# Changes to a minibinder for a Rhizobacter carrier domain-containing protein

The target is a carrier domain-containing protein from unclassified Rhizobacter.

Target sequence: MSNKSYALQDVQDCVIQALAKQAGCEARAIGPQHSLKHLGLSSIEATAFVGHIEESLDLMLDLTILYDHATVESLTRYLFDRLVAKTAATAVAVPAGLD

Starting binder sequence: SLTEEEERIGGAVFSRTMKRIFRDYGKAFDELSPEEKERIFMEYLGESVEEEKRENGYEFDDEEFKAFVLRHFKRFLQ

Computed backbone of the complex, before any changes:
């Protein structure tokens, strides 16, 4: 049930599962430093990968995010920030600049 | 060439186009010839461009814009 805030680890797990499914890798072999730049996915496979994440996290994402993020960790932080922004209507005191 | 806004809109339109192709063809799209892939992409792109114009009111030359999208994102059709 995704009606609550996601922890960063939950978002990372989502990315890992999507990658394992769409790229044919084993999830346990995928760590935060795993490269997204050299996956060899076709455009449709990349679309399926991003679509998996969209469905899991209830987000709307551009395929171009695969250009912007070199690793699982980088993509995870972007997605987490998107989820925080999506719930910004609540009075959550989460710092905007966690960096 | 294109402005920063046109590049941003190009990315969004490309993404919408590919998502719709995936909806209708799934991974079978990869089995099509390069010529058929381009033909289908351009058909779906046309719809996405028209929808973007309706939603956001941009004023680009449609043929020039579609050529830009194809040229810059064609490697994703491979």
């Amino acid at each position: 049930m995704s009606n609550k805030s996601y922890a960063l680890q939950d978002v990372q797990d989502c990315v890992i599962q999507a990658l394992a499914k769409q790229a044919g890798c084993e999830a346990r072999a995928i760590g935060p430093q795993h490269s997204l730049k050299h996956l060899g996915l076709s455009s449709i496979e990349a679309t399926a990968f991003v679509g998996h994440i969209e469905e899991s996290l209830d987000l709307m994402l551009d395929l171009t995010i695969l250009y912007d993020h070199a690793t699982v960790e980088s993509l995870t932080r972007y997605l987490f920030d998107r989820l925080v922004a999506k719930t910004a209507a609540t009075a959550v005191a989460v710092p905007a600049g966690l960096d | 060439s294109l402005t920063e806004e046109e590049e941003r809109i190009g990315g969004a339109v490309f993404s919408r186009t590919m998502k719709r192709i995936f909806r209708d063809y799934g991974k079978a799209f990869d089995e099509l010839s390069p010529e058929e892939k381009e033909r289908i992409f351009m058909e779906y792109l046309g719809e996405s461009v028209e929808e973007e114009k309706r939603e956001n009111g941009y004023e680009f030359d449609d043929e020039e814009f579609k050529a830009f999208v194809l040229r810059h994102f064609k490697r994703f059709l491979q």

Every structure and binding effect described here is a computational prediction, not a measurement.

Trial 1. The starting design is the current lead. Its D30, in helix 2, hydrogen-bonds to target S42 but lies near the like-charged target E45. Would D30N be considered an affinity-maturing change? Prediction: No, it erodes affinity, and the complex cannot be modelled reliably. Removing the charge should ease repulsion, so the carboxylate may matter more as a hydrogen-bond acceptor.

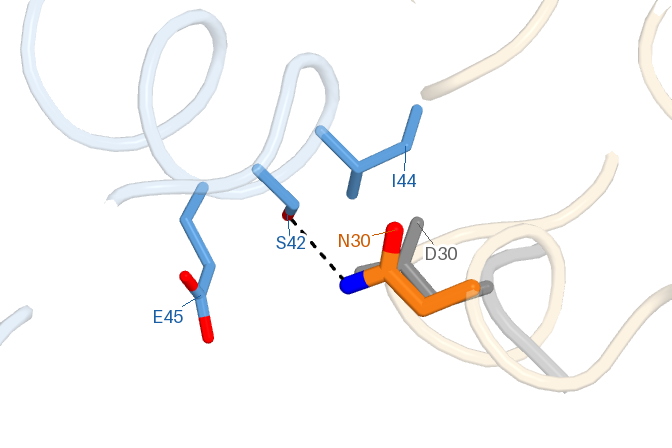
D30N beside target S42, I44 and E45, with the old side chain gray, the new one orange and target residues blue. Throughout, dashed lines are the polar contacts of just the one model drawn; a bond that most other predictions lack is treated as absent in the text.

Trial 2. D30R gives the same binder position, next to target S42 and E45, a positive charge. Is this variant a predicted improvement over the current lead? Prediction: No, it's a step backward, with no dependable binding mode. Arginine could in principle pair with E45, but probably cannot replace aspartate's short link to S42.

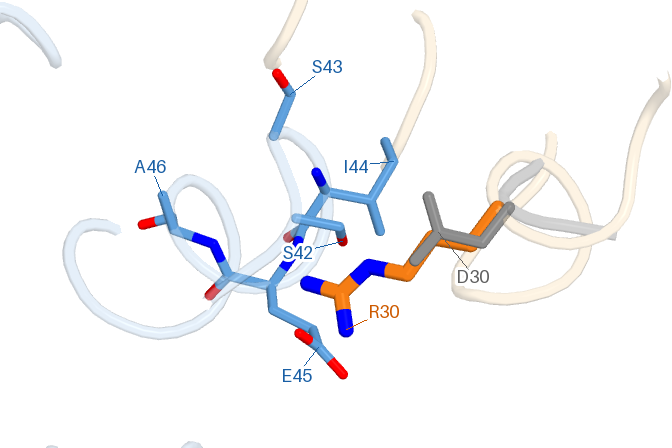
D30R overlaid on the earlier pose, near target S42, I44 and E45.

Trial 3. Binder F29, in helix 2, rests against target I44. Is modelled binding lower or higher after F29W? Prediction: Lower. The binder's placement becomes uncertain, perhaps because the larger ring does not fit beside I44.

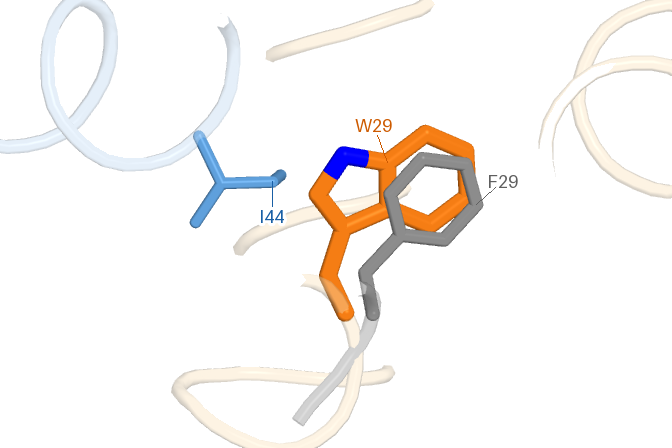
F29W overlaid on the earlier pose, beside target I44.

Trial 4. Binder S15, in helix 1, hydrogen-bonds to the backbone of target L63. If the current lead acquires S15A, which way would binding move? Prediction: Downward, most likely. No clear docking arrangement emerges. Alanine lacks the hydroxyl, which suggests that this bond helps anchor the helix.

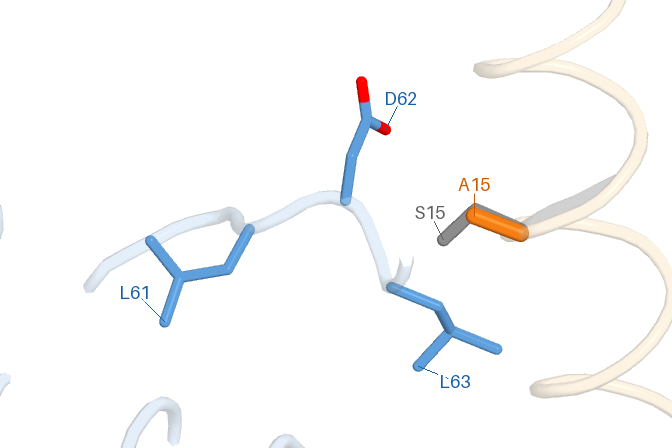
S15A overlaid on the earlier pose, near target L61, D62 and L63.

Trial 5. Binder F76, in helix 4, touches target Y67 and makes a backbone hydrogen bond with target S43. Would F76L count as affinity-maturing? Prediction: Yes, it matures affinity, and the variant becomes the current lead. Leucine keeps the Y67 contact but loses the S43 bond. The contacts do not explain the gain, though a smaller hydrophobic side chain may settle more easily here.

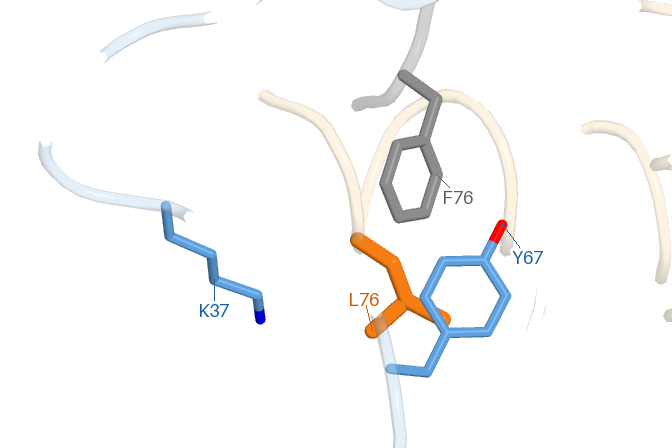
F76L near target K37 and Y67, with the old binder overlaid on the new pose.

Trial 6. Binder A12, in helix 1, has a backbone hydrogen bond with target D62. Is A12K a predicted improvement over the current lead? Prediction: No, it's on par, and the change is not kept. Lysine only grazes D62, while binder K27 gains contact with target I44. No salt bridge forms with D62, which may be why the added charge brings nothing.

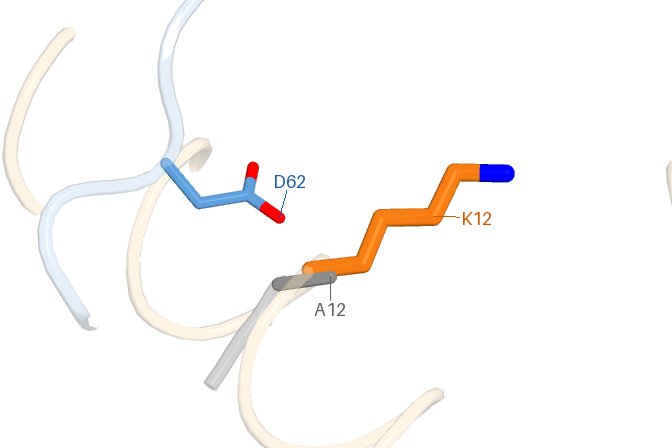
A12K beside target D62.

Trial 7. Binder K19, in helix 1, lies against target T47, forms a salt bridge with E54 and hydrogen-bonds to the L61 backbone. Is modelled binding lower or higher after K19V? Prediction: Much lower. The model finds no convincing complex. Valine is short and uncharged, so it presumably forfeits both polar links.

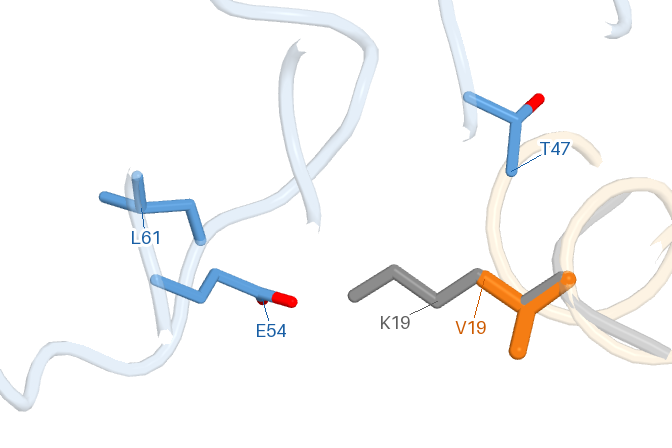
K19V overlaid on the earlier pose, near target T47, E54 and L61.

Trial 8. Binder G11, in helix 1, just brushes target D62 and T64. With G11L, which way would binding move? Prediction: Downward, most likely. Leucine does reach T64, so the new contact leaves the loss unexplained. Its bulk may hinder the helix's close approach to this polar patch.

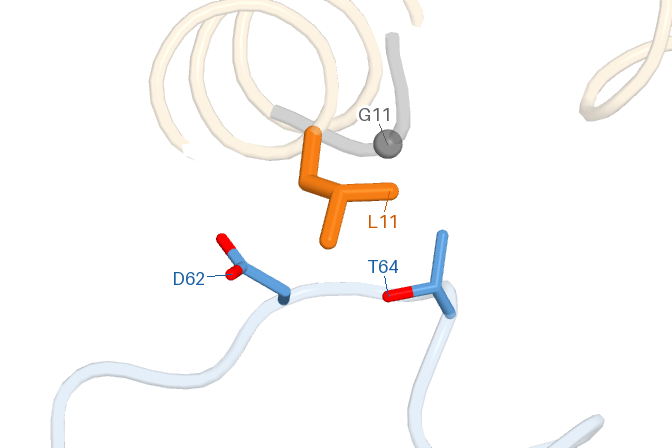
G11L beside target D62 and T64.

Trial 9. In the current lead, binder S15 touches target D62 and L63 and bonds to the L63 backbone. Would S15Y be an affinity-maturing change? Prediction: No, it erodes affinity. Tyrosine spreads across target T47, V50, E54 and L61 to L63, hydrogen-bonding to E54 and the G51 backbone. However, the L63 bond disappears, binder K19 loses its E54 and L61 links, and binder F22 leaves target T47. The ring appears to displace better interactions than it supplies.

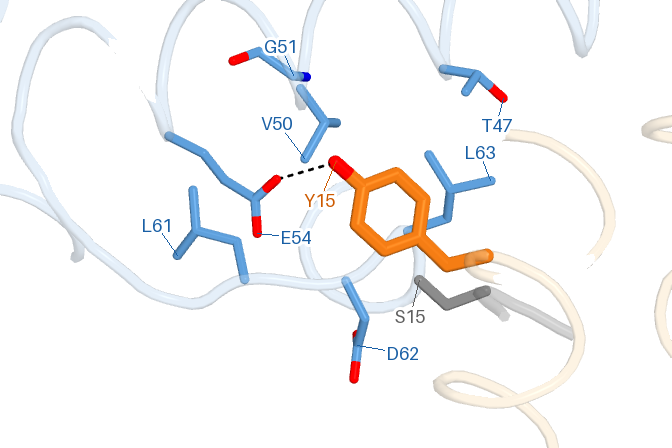
S15Y among target T47, V50, G51, E54, L61, D62 and L63.

Trial 10. A12L puts a hydrophobic side chain where the binder's backbone bonds to target D62. Does it improve on the current lead? Prediction: No, it's on par, and the change is dropped. Leucine skims D62. Elsewhere, binder R75 meets target Y67 and binder L76 meets target S43 and A46, while binder F22 loses target T47. Position 12 seems peripheral.

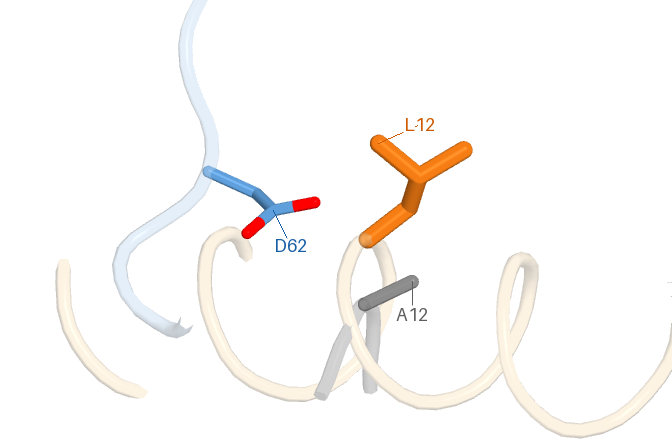
A12L beside target D62.

Trial 11. Binder M18, in helix 1, nestles among target S43, I44 and L63. Is modelled binding lower or higher after M18Y? Prediction: Far lower. The binder has no well-defined position on the target. A rigid ring probably cannot fit the space that flexible methionine fills.

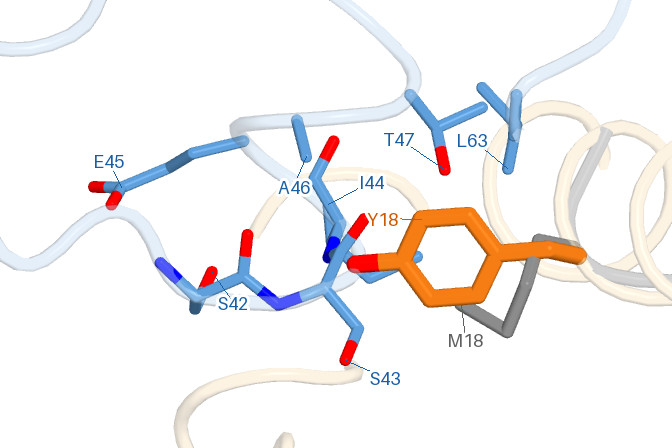
M18Y overlaid on the earlier pose, near target S43, I44, T47 and L63.

Trial 12. D30E lengthens the binder's acidic side chain that bonds to target S42 near E45. Which way would binding move? Prediction: Sharply downward, most likely, and the modelled complex is unreliable. Since asparagine and arginine also fare worse, the site seems to need both aspartate's charge and its short reach.

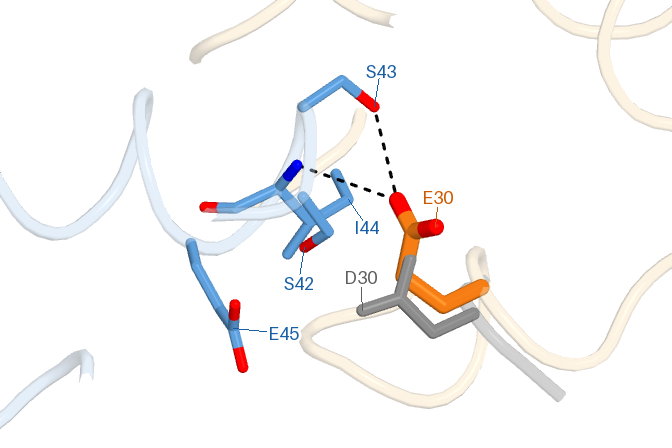
D30E near target S42, S43, I44 and E45.

Trial 13. M18L keeps a hydrophobic binder residue facing target S43, I44 and L63. Would it be considered affinity-maturing? Prediction: No, it erodes affinity severely, leaving no trustworthy model of the complex. Together with the tyrosine result, this suggests that methionine's slender, unbranched shape matters.

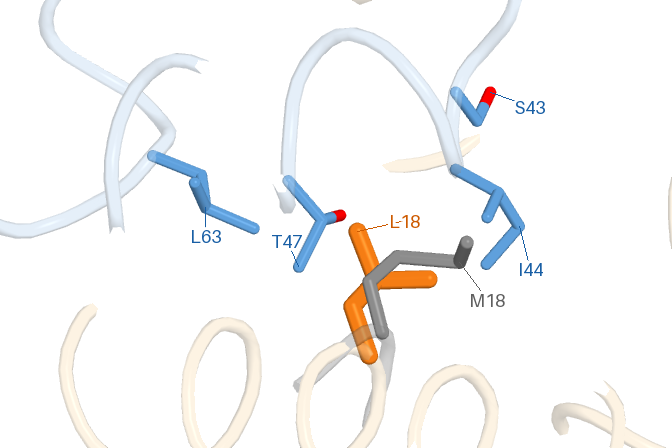
M18L near target S43, I44, T47 and L63.

Trial 14. F29V shrinks the binder side chain lying against target I44. Is it a predicted improvement over the current lead? Prediction: No, it's on par, so F29 stays. Valine still touches I44, now joined by binder D30. Binder R75 gains target Y67, and binder F14 loses target L63. A modest hydrophobic contact apparently suffices here, whereas tryptophan may be too large.

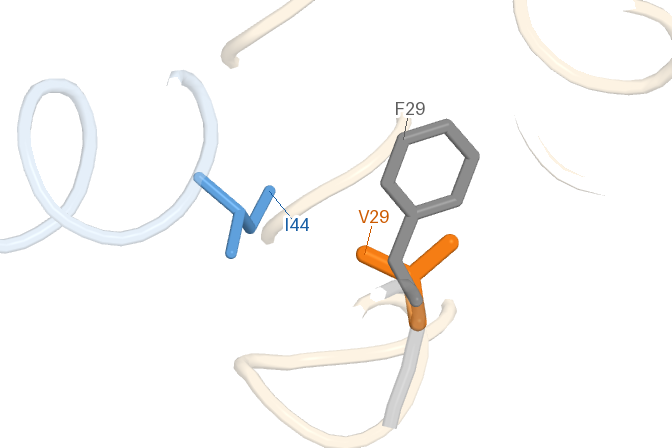
F29V beside target I44.

Trial 15. Binder F14, in helix 1, leans on target L63. Is modelled binding lower or higher after F14N? Prediction: Much lower. The docking becomes doubtful, probably because small, polar asparagine cannot cover the hydrophobic L63.

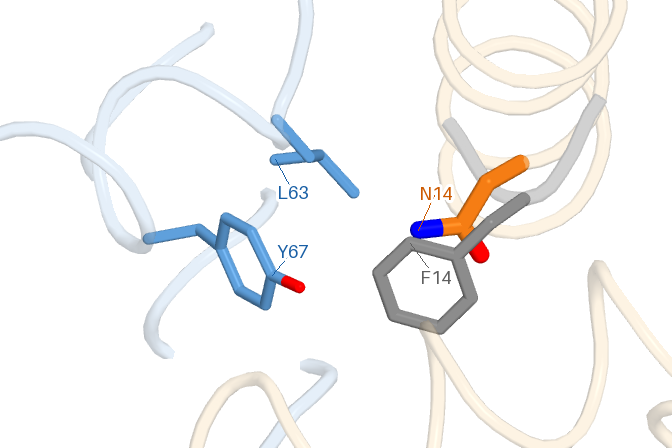
F14N near target L63 and Y67.

Trial 16. K19L replaces the binder lysine that touches target T47 and links to E54 and the L61 backbone. Where would binding go? Prediction: Steeply downward, most likely, with no credible bound arrangement. Leucine offers more hydrophobic surface than valine, yet both fare badly, pointing to a need for lysine's long reach and charged tip.

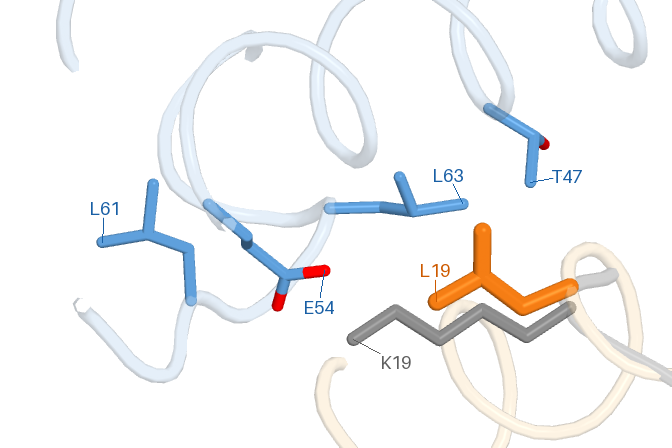
K19L overlaid on the earlier pose, near target T47, E54, L61 and L63.

Trial 17. S15T adds a methyl group to the binder residue that touches target D62 and L63 and bonds to the L63 backbone. Would it count as affinity-maturing? Prediction: Yes, it matures affinity, and joins F76L in the current lead. Threonine preserves those interactions. Binder R75 gains target Y67 and binder L76 gains target S43, though binder K19 loses its bond to target L61. Unlike alanine or tyrosine, threonine keeps a hydroxyl close to the helix, and its methyl may tighten the fit.

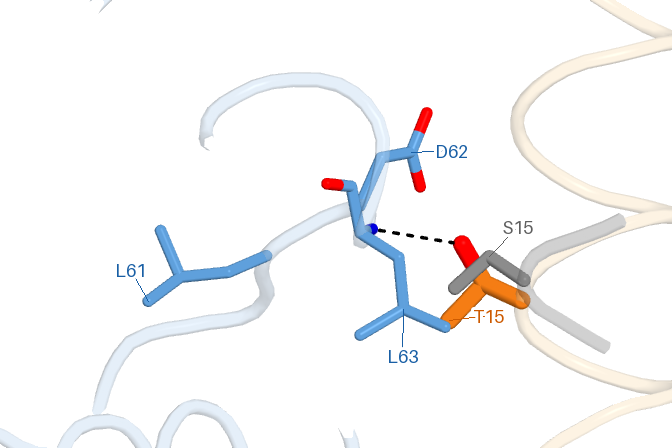
T15 replacing S15 (S15T) near target L61, D62 and L63.

Trial 18. Binder H72, in helix 4, contacts target T64 and Y67 and has a backbone hydrogen bond with Y67. Is H72L a predicted improvement over the current lead? Prediction: Yes, a large improvement, and it is carried forward. Leucine retains these interactions, and binder F14 now reaches Y67 too. Replacing polar histidine probably gives the Y67 ring a more continuous hydrophobic surround.

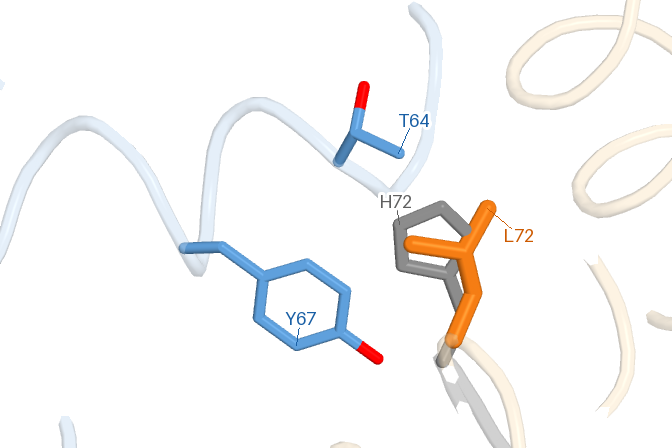
H72L beside target T64 and Y67.

Trial 19. Binder L76 touches target S43 and Y67, with a backbone hydrogen bond to Y67. Is modelled binding lower or higher after L76Y? Prediction: Lower, so leucine stays. Tyrosine adds contacts with target A46 and L66 and bonds to the L63 backbone, while binder M18 gains target I44. But the Y67 bond is lost, as is binder F14's contact with Y67. As with phenylalanine, an aromatic ring seems to suit this site less well than leucine.

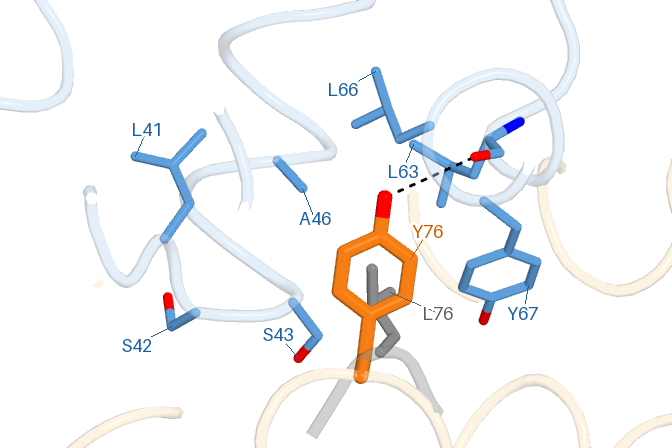
L76Y among target S43, A46, L63, L66 and Y67.

The best design overall carries F76L, S15T and H72L. It is predicted to bind far better than the start, with a confidently modelled interface.

Final binder sequence: SLTEEEERIGGAVFTRTMKRIFRDYGKAFDELSPEEKERIFMEYLGESVEEEKRENGYEFDDEEFKAFVLRLFKRLLQ

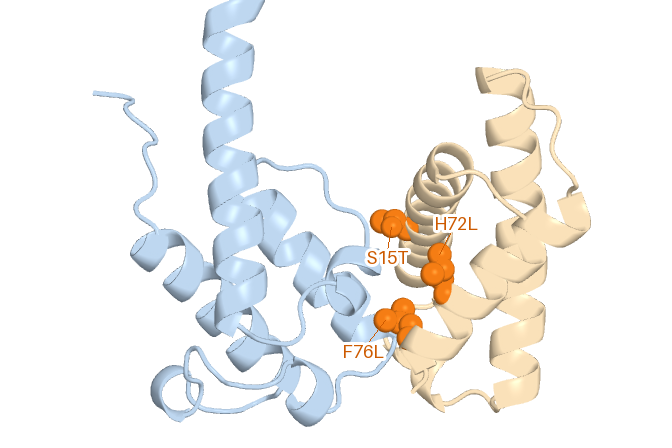
The final complex, with the target pale blue, the binder pale orange and side chains that differ from the start as orange spheres.

The predictions favor hydrophobic cover for target L63 and Y67: phenylalanine at binder position 14, flexible methionine at 18, and leucines at 72 and 76. Target I44 is covered by binder F22, which is not varied here, and by position 29, where phenylalanine and valine serve about equally.

They also favor precise polar anchors on the binder: threonine at 15 for the target's L63 backbone, lysine at 19 for its E54, and aspartate at 30 for its S42, despite the nearby E45. Binder position 12 tolerates lysine or leucine without benefit.

The predictions argue against added bulk at binder positions 11 and 29, tyrosine at 15, aromatic rings at 76, a small polar residue at 14, and replacing M18, K19 or D30, even with close chemical relatives of the methionine or aspartate. Extra contacts do not by themselves improve predicted binding, especially when they displace existing ones.